# Nanobody mutations at the strand and loop surface of a YbgC/FadM thioesterase

The surface covered by this nanobody consisted of a patch of beta strands and an adjoining loop on a YbgC/FadM family acyl-CoA thioesterase from Betaproteobacteria. Both parts mixed hydrophobic side chains with charged ones.

Target sequence: MQPAFHWPVRVYWEDTDAGGIVFYANYLKFFERARTEWLRSLGLSQRALRDASGGMFVVADSHVKYHRAARLDDLLVVTAQLKEVGQASMTILQQTLLKSEQISTLPAELLCDGSIRIGWVDGATLKPAKIPKNILEALQ

Starting nanobody: QLQLVESGGGLVQAGGSMRLSCAASRNIDLVEMGWHRQAPGKQRELVAKIELGRISYADSVKGRFTISRDNTKNTVYLQMNSLKVEDTAVYYCAALDIPRWQTYWGQGTQVTVSS

Folding the sequences together gives this model.
Amino acid sequence: MQPAFHWPVRVYWEDTDAGGIVFYANYLKFFERARTEWLRSLGLSQRALRDASGGMFVVADSHVKYHRAARLDDLLVVTAQLKEVGQASMTILQQTLLKSEQISTLPAELLCDGSIRIGWVDGATLKPAKIPKNILEALQ
Amino acid sequence: QLQLVESGGGLVQAGGSMRLSCAASRNIDLVEMGWHRQAPGKQRELVAKIELGRISYADSVKGRFTISRDNTKNTVYLQMNSLKVEDTAVYYCAALDIPRWQTYWGQGTQVTVSS
């Protein structure tokens, strides 16, 4: 119960730097892709949410720890797990994992982890607003 | 729930060919699929897998086995050529549903290679 959502990400040339490893900031992009697909899996497309409500999620805080590098052609699994839900924000724990060679749920290696807080804002003003009820209901 | 049904196993002479099939009960677009095998007295080992944009083979089967996927039939195949007695094993279809983080196994199909 309370399983993390998982999303596959392949490391492409564009994700790497001159040292041959993923540029550290690109892990934030991997986290964002996983959050986008997590919301989609709950029936929440971000375009439809904006159209219906006039609001959107924005990242308020990111805290990230880097353990080991990912390299070109690696197949990664990026997780998203809801930690806390407030009135206007939520905290999502995210990991980037290098998958085991087996067809299994056992991860081989943790590469990066983070605590990401996203907040709901009014789309016109960008000021904080309460998370719509339908979003909170989808998270349960 | 994802159900996997293997077919195509049996008895074959060394040097022969055989194709295994694994039919999935639903769409496999975000499902890593593959084959493992378990010979008598040995641990189950990965033979081949096909994941999102990557195919991998165990060293012992490279050049002889080919994994392929038909998404319109939700089916994965293992074409086995130049079979050796050492390939004798129960072959299991395996699947990992990545978004749900769930692993599924078929019941296995026996492949016996005689000299």
């Amino acid at each position: 119960m309370q399983p993390a959502f998982h999303w596959p990400v392949r490391v492409y040339w564009e994700d790497t730097d001159a040292g041959g490893i993923v540029f550290y900031a690109n892990y934030l992009k991997f986290f964002e892709r996983a959050r986008t697909e997590w919301l989609r899996s709950l029936g929440l497309s971000q375009r439809a949410l904006r159209d219906a409500s006039g609001g959107m999620f924005v990242v308020a805080d990111s805290h990230v720890k880097y353990h080991r590098a990912a390299r070109l052609d690696d197949l990664l699994v990026v997780t998203a797990q809801l930690k806390e839900v407030g009135q206007a924000s939520m905290t999502i724990l995210q990991q980037t994992l290098l998958k085991s060679e087996q067809i299994s749920t056992l991860p081989a290696e943790l590469l990066c982890d983070g605590s990401i807080r996203i907040g709901w804002v009014d789309g016109a003003t960008l000021k904080p607003a309460k998370i719509p009820k339908n979003i909170l209901e989808a998270l349960q | 729930q994802l159900q996997l049904v293997e077919s195509g196993g049996g008895l074959v002479q060394a040097g022969g060919s055989m194709r295994l099939s694994c039919a999935a009960s639903r769409n496999i677009d975000l499902v890593e699929m593959g084959w493992h095998r378990q010979a008598p007295g040995k641990q189950r080992e990965l033979v081949a897998k096909i994941e999102l944009g990557r195919i991998s083979y165990a060293d012992s089967v490279k050049g002889r086995f080919t994994i392929s996927r038909d998404n319109t039939k939700n089916t994965v195949y293992l074409q086995m050529n130049s079979l050796k007695v050492e390939d004798t094993a129960v072959y299991y279809c395996a699947a990992l549903d990545i978004p749900r983080w769930q692993t599924y196994w078929g019941q296995g199909t026996q492949v016996t290679v005689s000299s």

All structures and effects on binding here are computational predictions, presumably reasonable but not measured. Residues are numbered sequentially along each chain, without an antibody scheme, and belong to the binder unless identified as the target's. Each candidate was made from and compared with the best design so far, called the working design.

## CDR2 and CDR3 across the strands and loop

When M33->L, L52->V and W101->H were modeled together, the complex was greatly destabilized. In CDR3, W101 had rested against target H6, V77 and T105 and hydrogen-bonded to the backbone of that threonine. L52 in CDR2 had covered target P8, while M33 in CDR1 only grazed target I103. The candidate could not be placed reliably. Losing the broad indole ring was a plausible cause, though the three mutations were not separated.

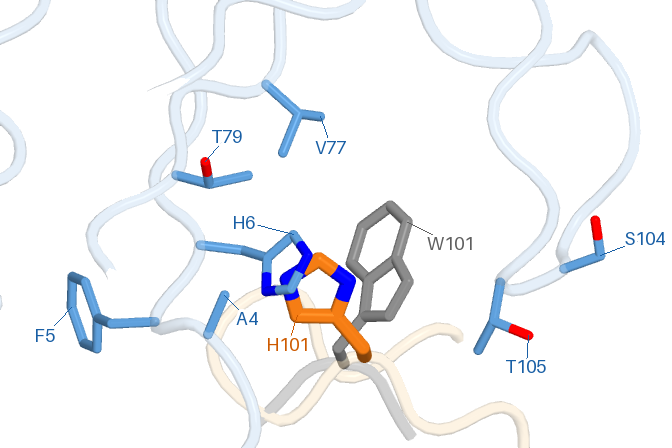
W101->H overlaid on the earlier pose, with the old side chain gray, the new one orange, and target residues including H6, V77 and T105 blue. These views use one predicted model apiece and draw its polar contacts as dashes; the text goes by what most predictions agree on, which may be fewer bonds.

Introducing L52->D and I98->L was predicted to lower binding. I98 in CDR3 had lain across target H6, W7 and P8, and L52 had touched the same proline while its backbone bonded to target R10. The new contacts were uncertain, but aspartate may have put a charge against a nonpolar ring, and leucine branches differently from isoleucine.

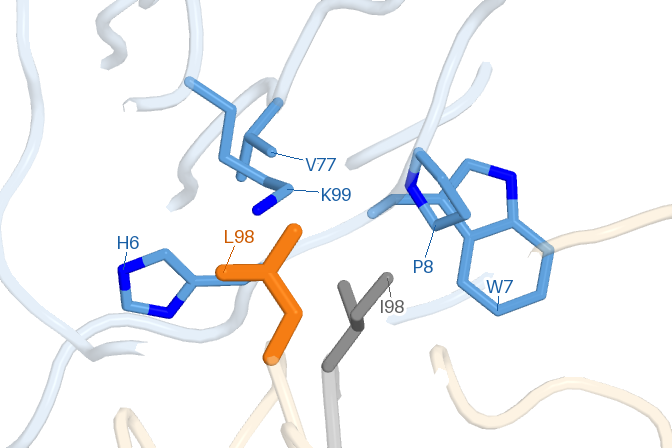
I98->L overlaid on the earlier pose, near target H6, W7 and P8.

For the candidate carrying I98->W and Q102->L, the computed association was strongly disfavored relative to the working design. Binder Q102 had made no lasting contact, which cast suspicion on position 98. Tryptophan may have been too bulky for the space over target H6, W7 and P8, although no dependable structure emerged to confirm it.

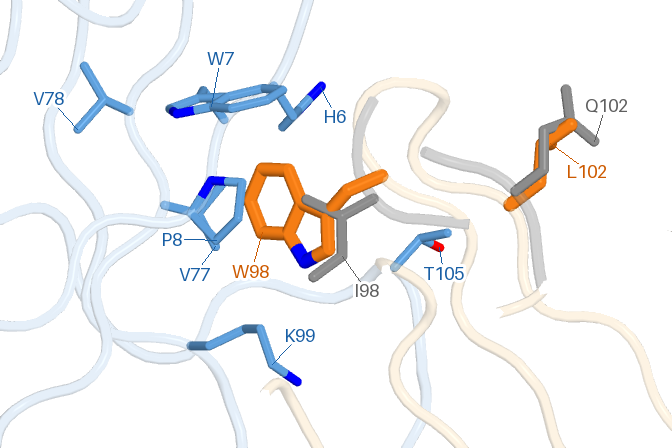
I98->W and Q102->L overlaid on the earlier pose, with target H6, W7, P8 and T105.

The K49->R variant was predicted to engage the target far less strongly than the working design did. This CDR2 lysine had lain against target I103 and donated a hydrogen bond to the backbone of target E101. Arginine kept the charge, so its larger, flat end group probably suited the loop poorly, though its placement remained unresolved.

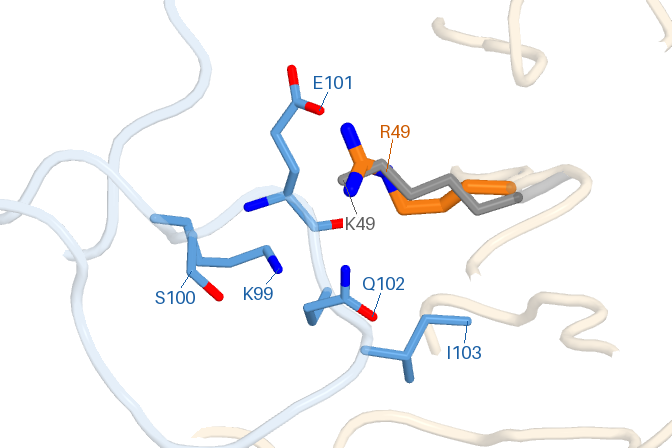
K49->R overlaid on the earlier pose, beside the target loop from K99 to I103.

Predicted binding after R54->W was much stronger. R54 in CDR2 had touched target L75 but held its positive charge close to target R10. Tryptophan instead settled against target R10 and D73, probably both relieving repulsion and offering an aromatic face to the arginine. Elsewhere, E32 gained contact with target I103 and P99 with target W7, and the backbone hydrogen bond to target R10 passed from L52 to E51. This candidate became the working design.

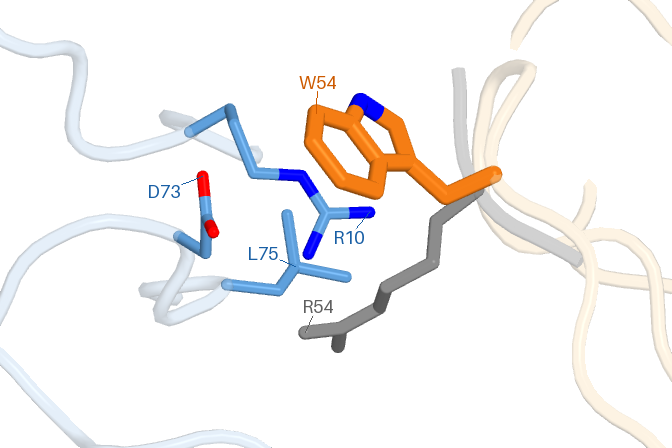
R54->W with target R10, D73 and L75.

## CDR3 and the charged contacts of CDR1 and CDR2

The I98->H and T103->S mutations seemed to hurt considerably in the model. I98 had covered target P8, and T103 had met target S104. No trustworthy arrangement was found for the pair. A polar ring at 98 and a missing methyl group at 103 could each have reduced nonpolar contact.

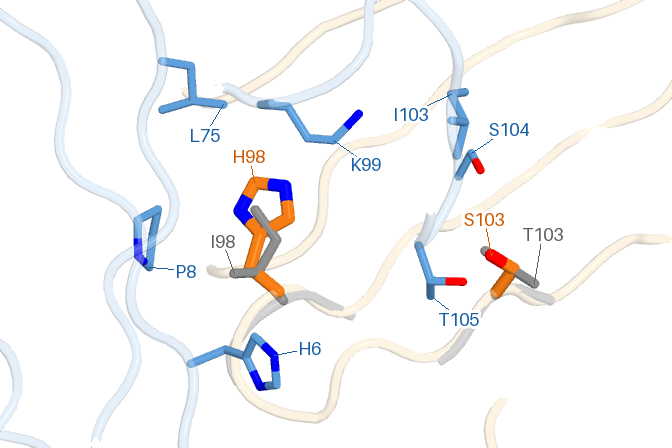
I98->H and T103->S overlaid on the earlier pose, near target P8 and S104.

When P99->W and T103->S were modeled, the complex was sharply destabilized. P99 had leaned on target W7, and its rigid ring may also have shaped CDR3. The new geometry was unclear, and because T103->S appeared in the previous candidate too, a disturbed contact with target S104 was another possible cause.

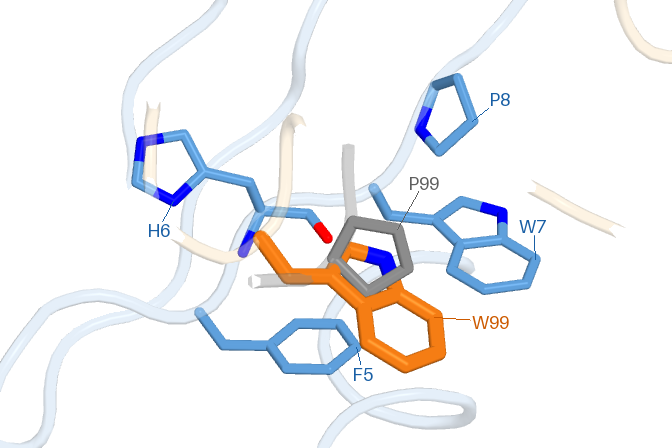
P99->W beside target F5, H6, W7 and P8.

Introducing E32->S, E51->A and W54->Q was expected to lower binding greatly. E32 had formed a salt bridge with target K99, E51 had formed one with target R10, and W54 had covered target R10 and D73. Removing both acids and the aromatic ring probably stripped away too much at once, and the model could not settle on a placement.

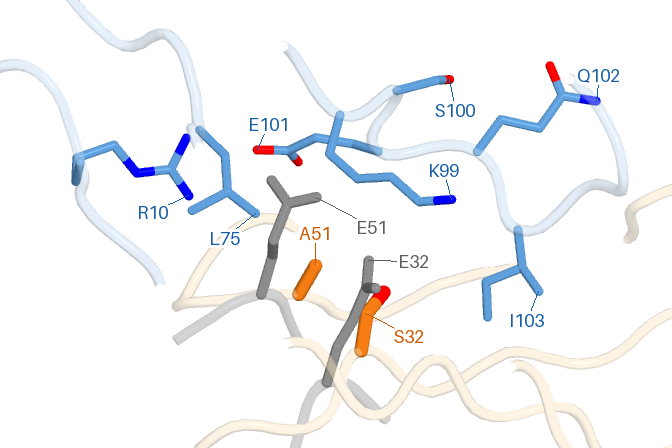
E51->A and E32->S with target R10, L75, K99 and I103.

With G34->L and W101->R, the predicted association was heavily disfavored. G34 had just brushed target I103, so a leucine there may have crowded the loop. Arginine at 101 also put a flexible, charged chain where an indole had met target H6, V77 and T105. Without a reliable structure, neither explanation could be singled out.

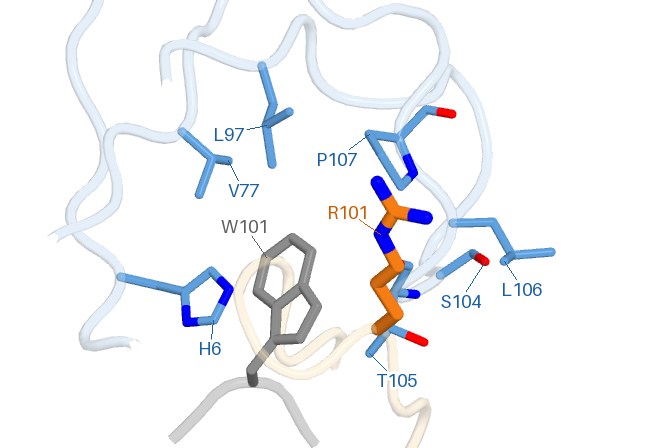
W101->R overlaid on the earlier pose, near target H6, V77 and T105.

The variant with E51->F and L52->M engaged the target more strongly in the model than the working design did. Position 51 gave up its salt bridge and backbone hydrogen bond to target R10, and the new ring lay on target P8 and L75. L52 had covered those same two residues, whereas M52 made no consistent contact. This suggested that phenylalanine had taken over the hydrophobic patch to good effect, although it was not tested alone. Both mutations were carried forward.

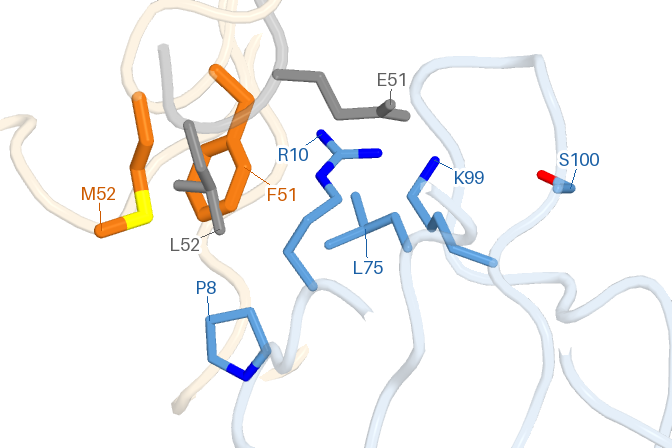
E51->F and L52->M with target P8, R10 and L75.

Computed binding after E32->K was far weaker. The glutamate had paired with target K99 and touched target I103. The new lysine could not be positioned with confidence, but reversing the charge most likely turned an attraction into a repulsion.

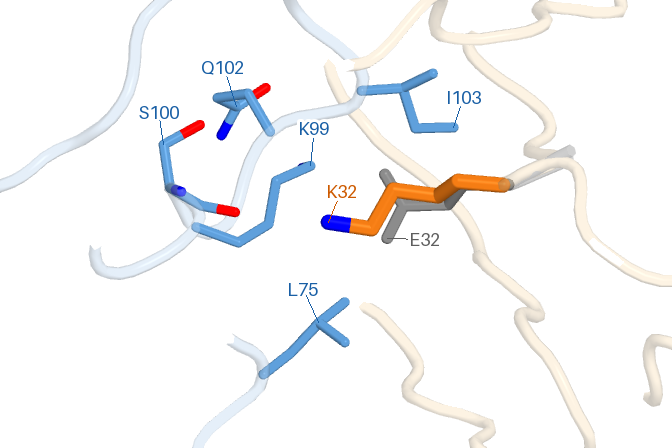
E32->K overlaid on the earlier pose, near target K99 and I103.

## The CDR2 edge and the patch around target P8

The S56->I mutation seemed to do essentially nothing to predicted binding. Neither side chain at this CDR2 position held a steady contact with the target. K49 picked up a hydrogen bond to the backbone of target S100 and contact with target E101, without evident benefit. The working design kept serine.

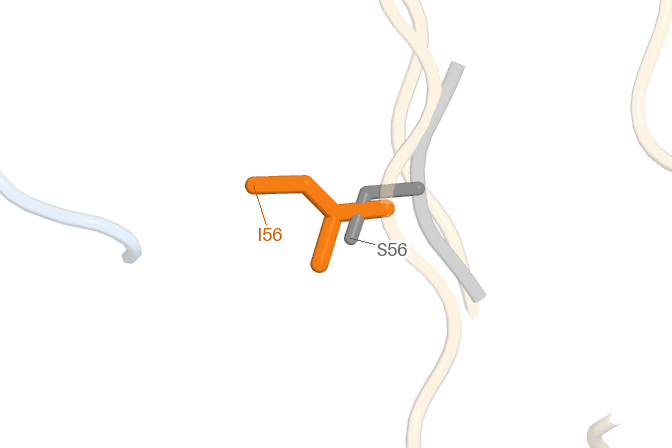
S56->I, with no target residue close enough to be drawn.

When W54->Y and I98->L were modeled, the complex was greatly destabilized. Tyrosine stayed on target R10 but lost target D73. Leucine retained target P8 while losing the contacts isoleucine had made with target H6 and W7. Thinner coverage of the strands at both sites may have accounted for the drop.

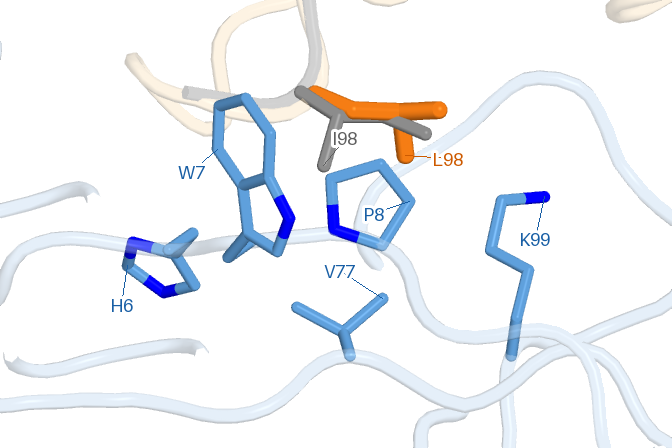
I98->L with target H6, W7 and P8.

Introducing L30->Y, W54->Y and I98->F was predicted to raise binding. Y30 in CDR1 lay on target W7, as leucine had, and Y54 again kept only target R10. F98 left target H6 and W7 to span target P8 and K99. Meanwhile, M52 reached target P8, W101 gained a hydrogen bond to target H6, and L96 lost target S104. Since the previous candidate also had Y54, the difference between them lay at positions 30 and 98, where one or both rings presumably fitted better. All three mutations entered the working design.

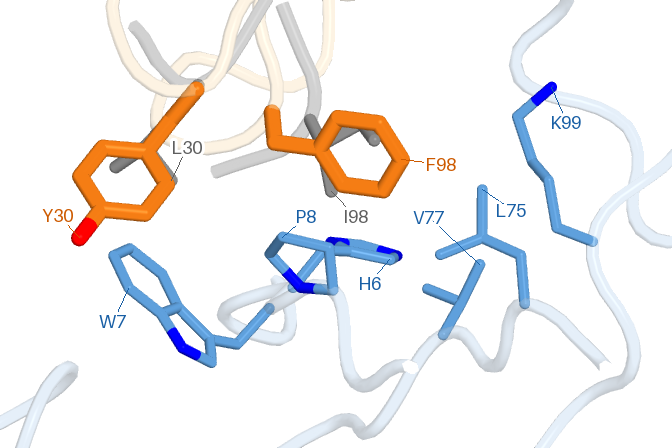
I98->F and L30->Y with target W7, P8 and K99.

For the candidate carrying Y54->R and F98->I, the modeled association was disfavored. Arginine brought a positive charge back beside target R10, although it also bonded to the backbone of target D73 and touched target E101. I98 met target H6 and P8 but not target K99. The binder shifted, costing K49 its salt bridge with target E101 and taking E32 and A94 off target I103. Both repulsion and a looser hold on the loop may have contributed.

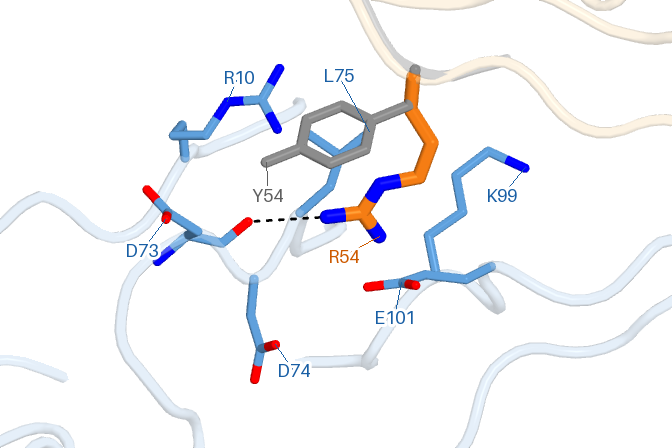
Y54->R with the old binder overlaid on the new pose, near target R10, D73 and E101.

The variant with Y54->R, S56->I and F98->I was predicted to engage the target about as strongly as the working design did. The binder shifted again, and I98 again traded target K99 for target H6. R54 remained near target R10 but now formed a salt bridge with target E101 and hydrogen bonds to the backbone of target K99 and S100. Unlike serine, I56 lay along target E101, Q102 and I103, while binder E32 and H36 lost contact with target I103. Only S56->I distinguished this candidate from the previous one, so a mutation that had been neutral earlier apparently compensated in this setting. The working design was retained.

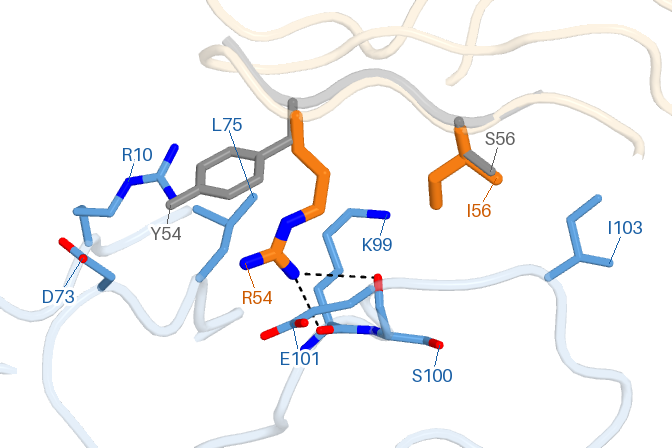
Y54->R and S56->I with the old binder overlaid on the new pose, near target R10, E101 and I103.

## The whole interface

The best design overall differed from the start by L30->Y, E51->F, L52->M, R54->Y and I98->F. Its predicted binding was far better than that of the starting nanobody, and its interface was modeled with moderate confidence.

Final nanobody: QLQLVESGGGLVQAGGSMRLSCAASRNIDYVEMGWHRQAPGKQRELVAKIFMGYISYADSVKGRFTISRDNTKNTVYLQMNSLKVEDTAVYYCAALDFPRWQTYWGQGTQVTVSS

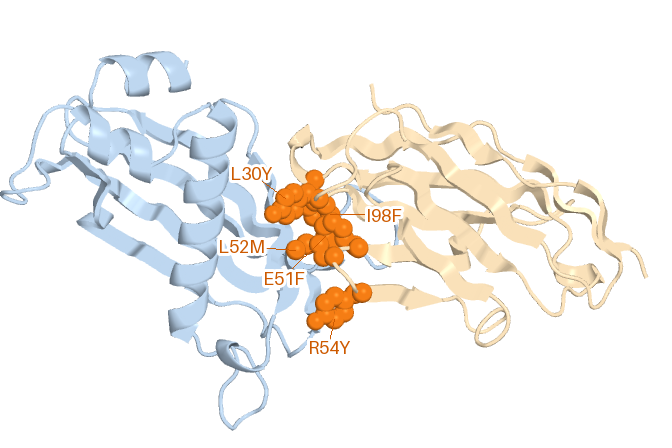
The final complex, with the target pale blue, the binder pale orange, and side chains that differ from the start as orange spheres.

On the strands, the predictions favored aromatic side chains: Y30 on target W7, F51 on target P8 and L75, F98 between target P8 and the loop, and W101 against target H6, V77 and T105. Beside target R10 they favored tryptophan or tyrosine at 54. Of these rings, only tryptophan at 54 was supported by a single mutation.

At the loop, they favored an acid at 32 facing target K99 and lysine at 49 reaching target E101, with H36, L46 and A94 gathered around target I103. They argued against lysine at 32, arginine at 49, and arginine at 54 without compensating contacts. More tentatively, because these mutations came in combinations, they also argued against replacing P99, W101 or T103, and against leucine, histidine or tryptophan at 98.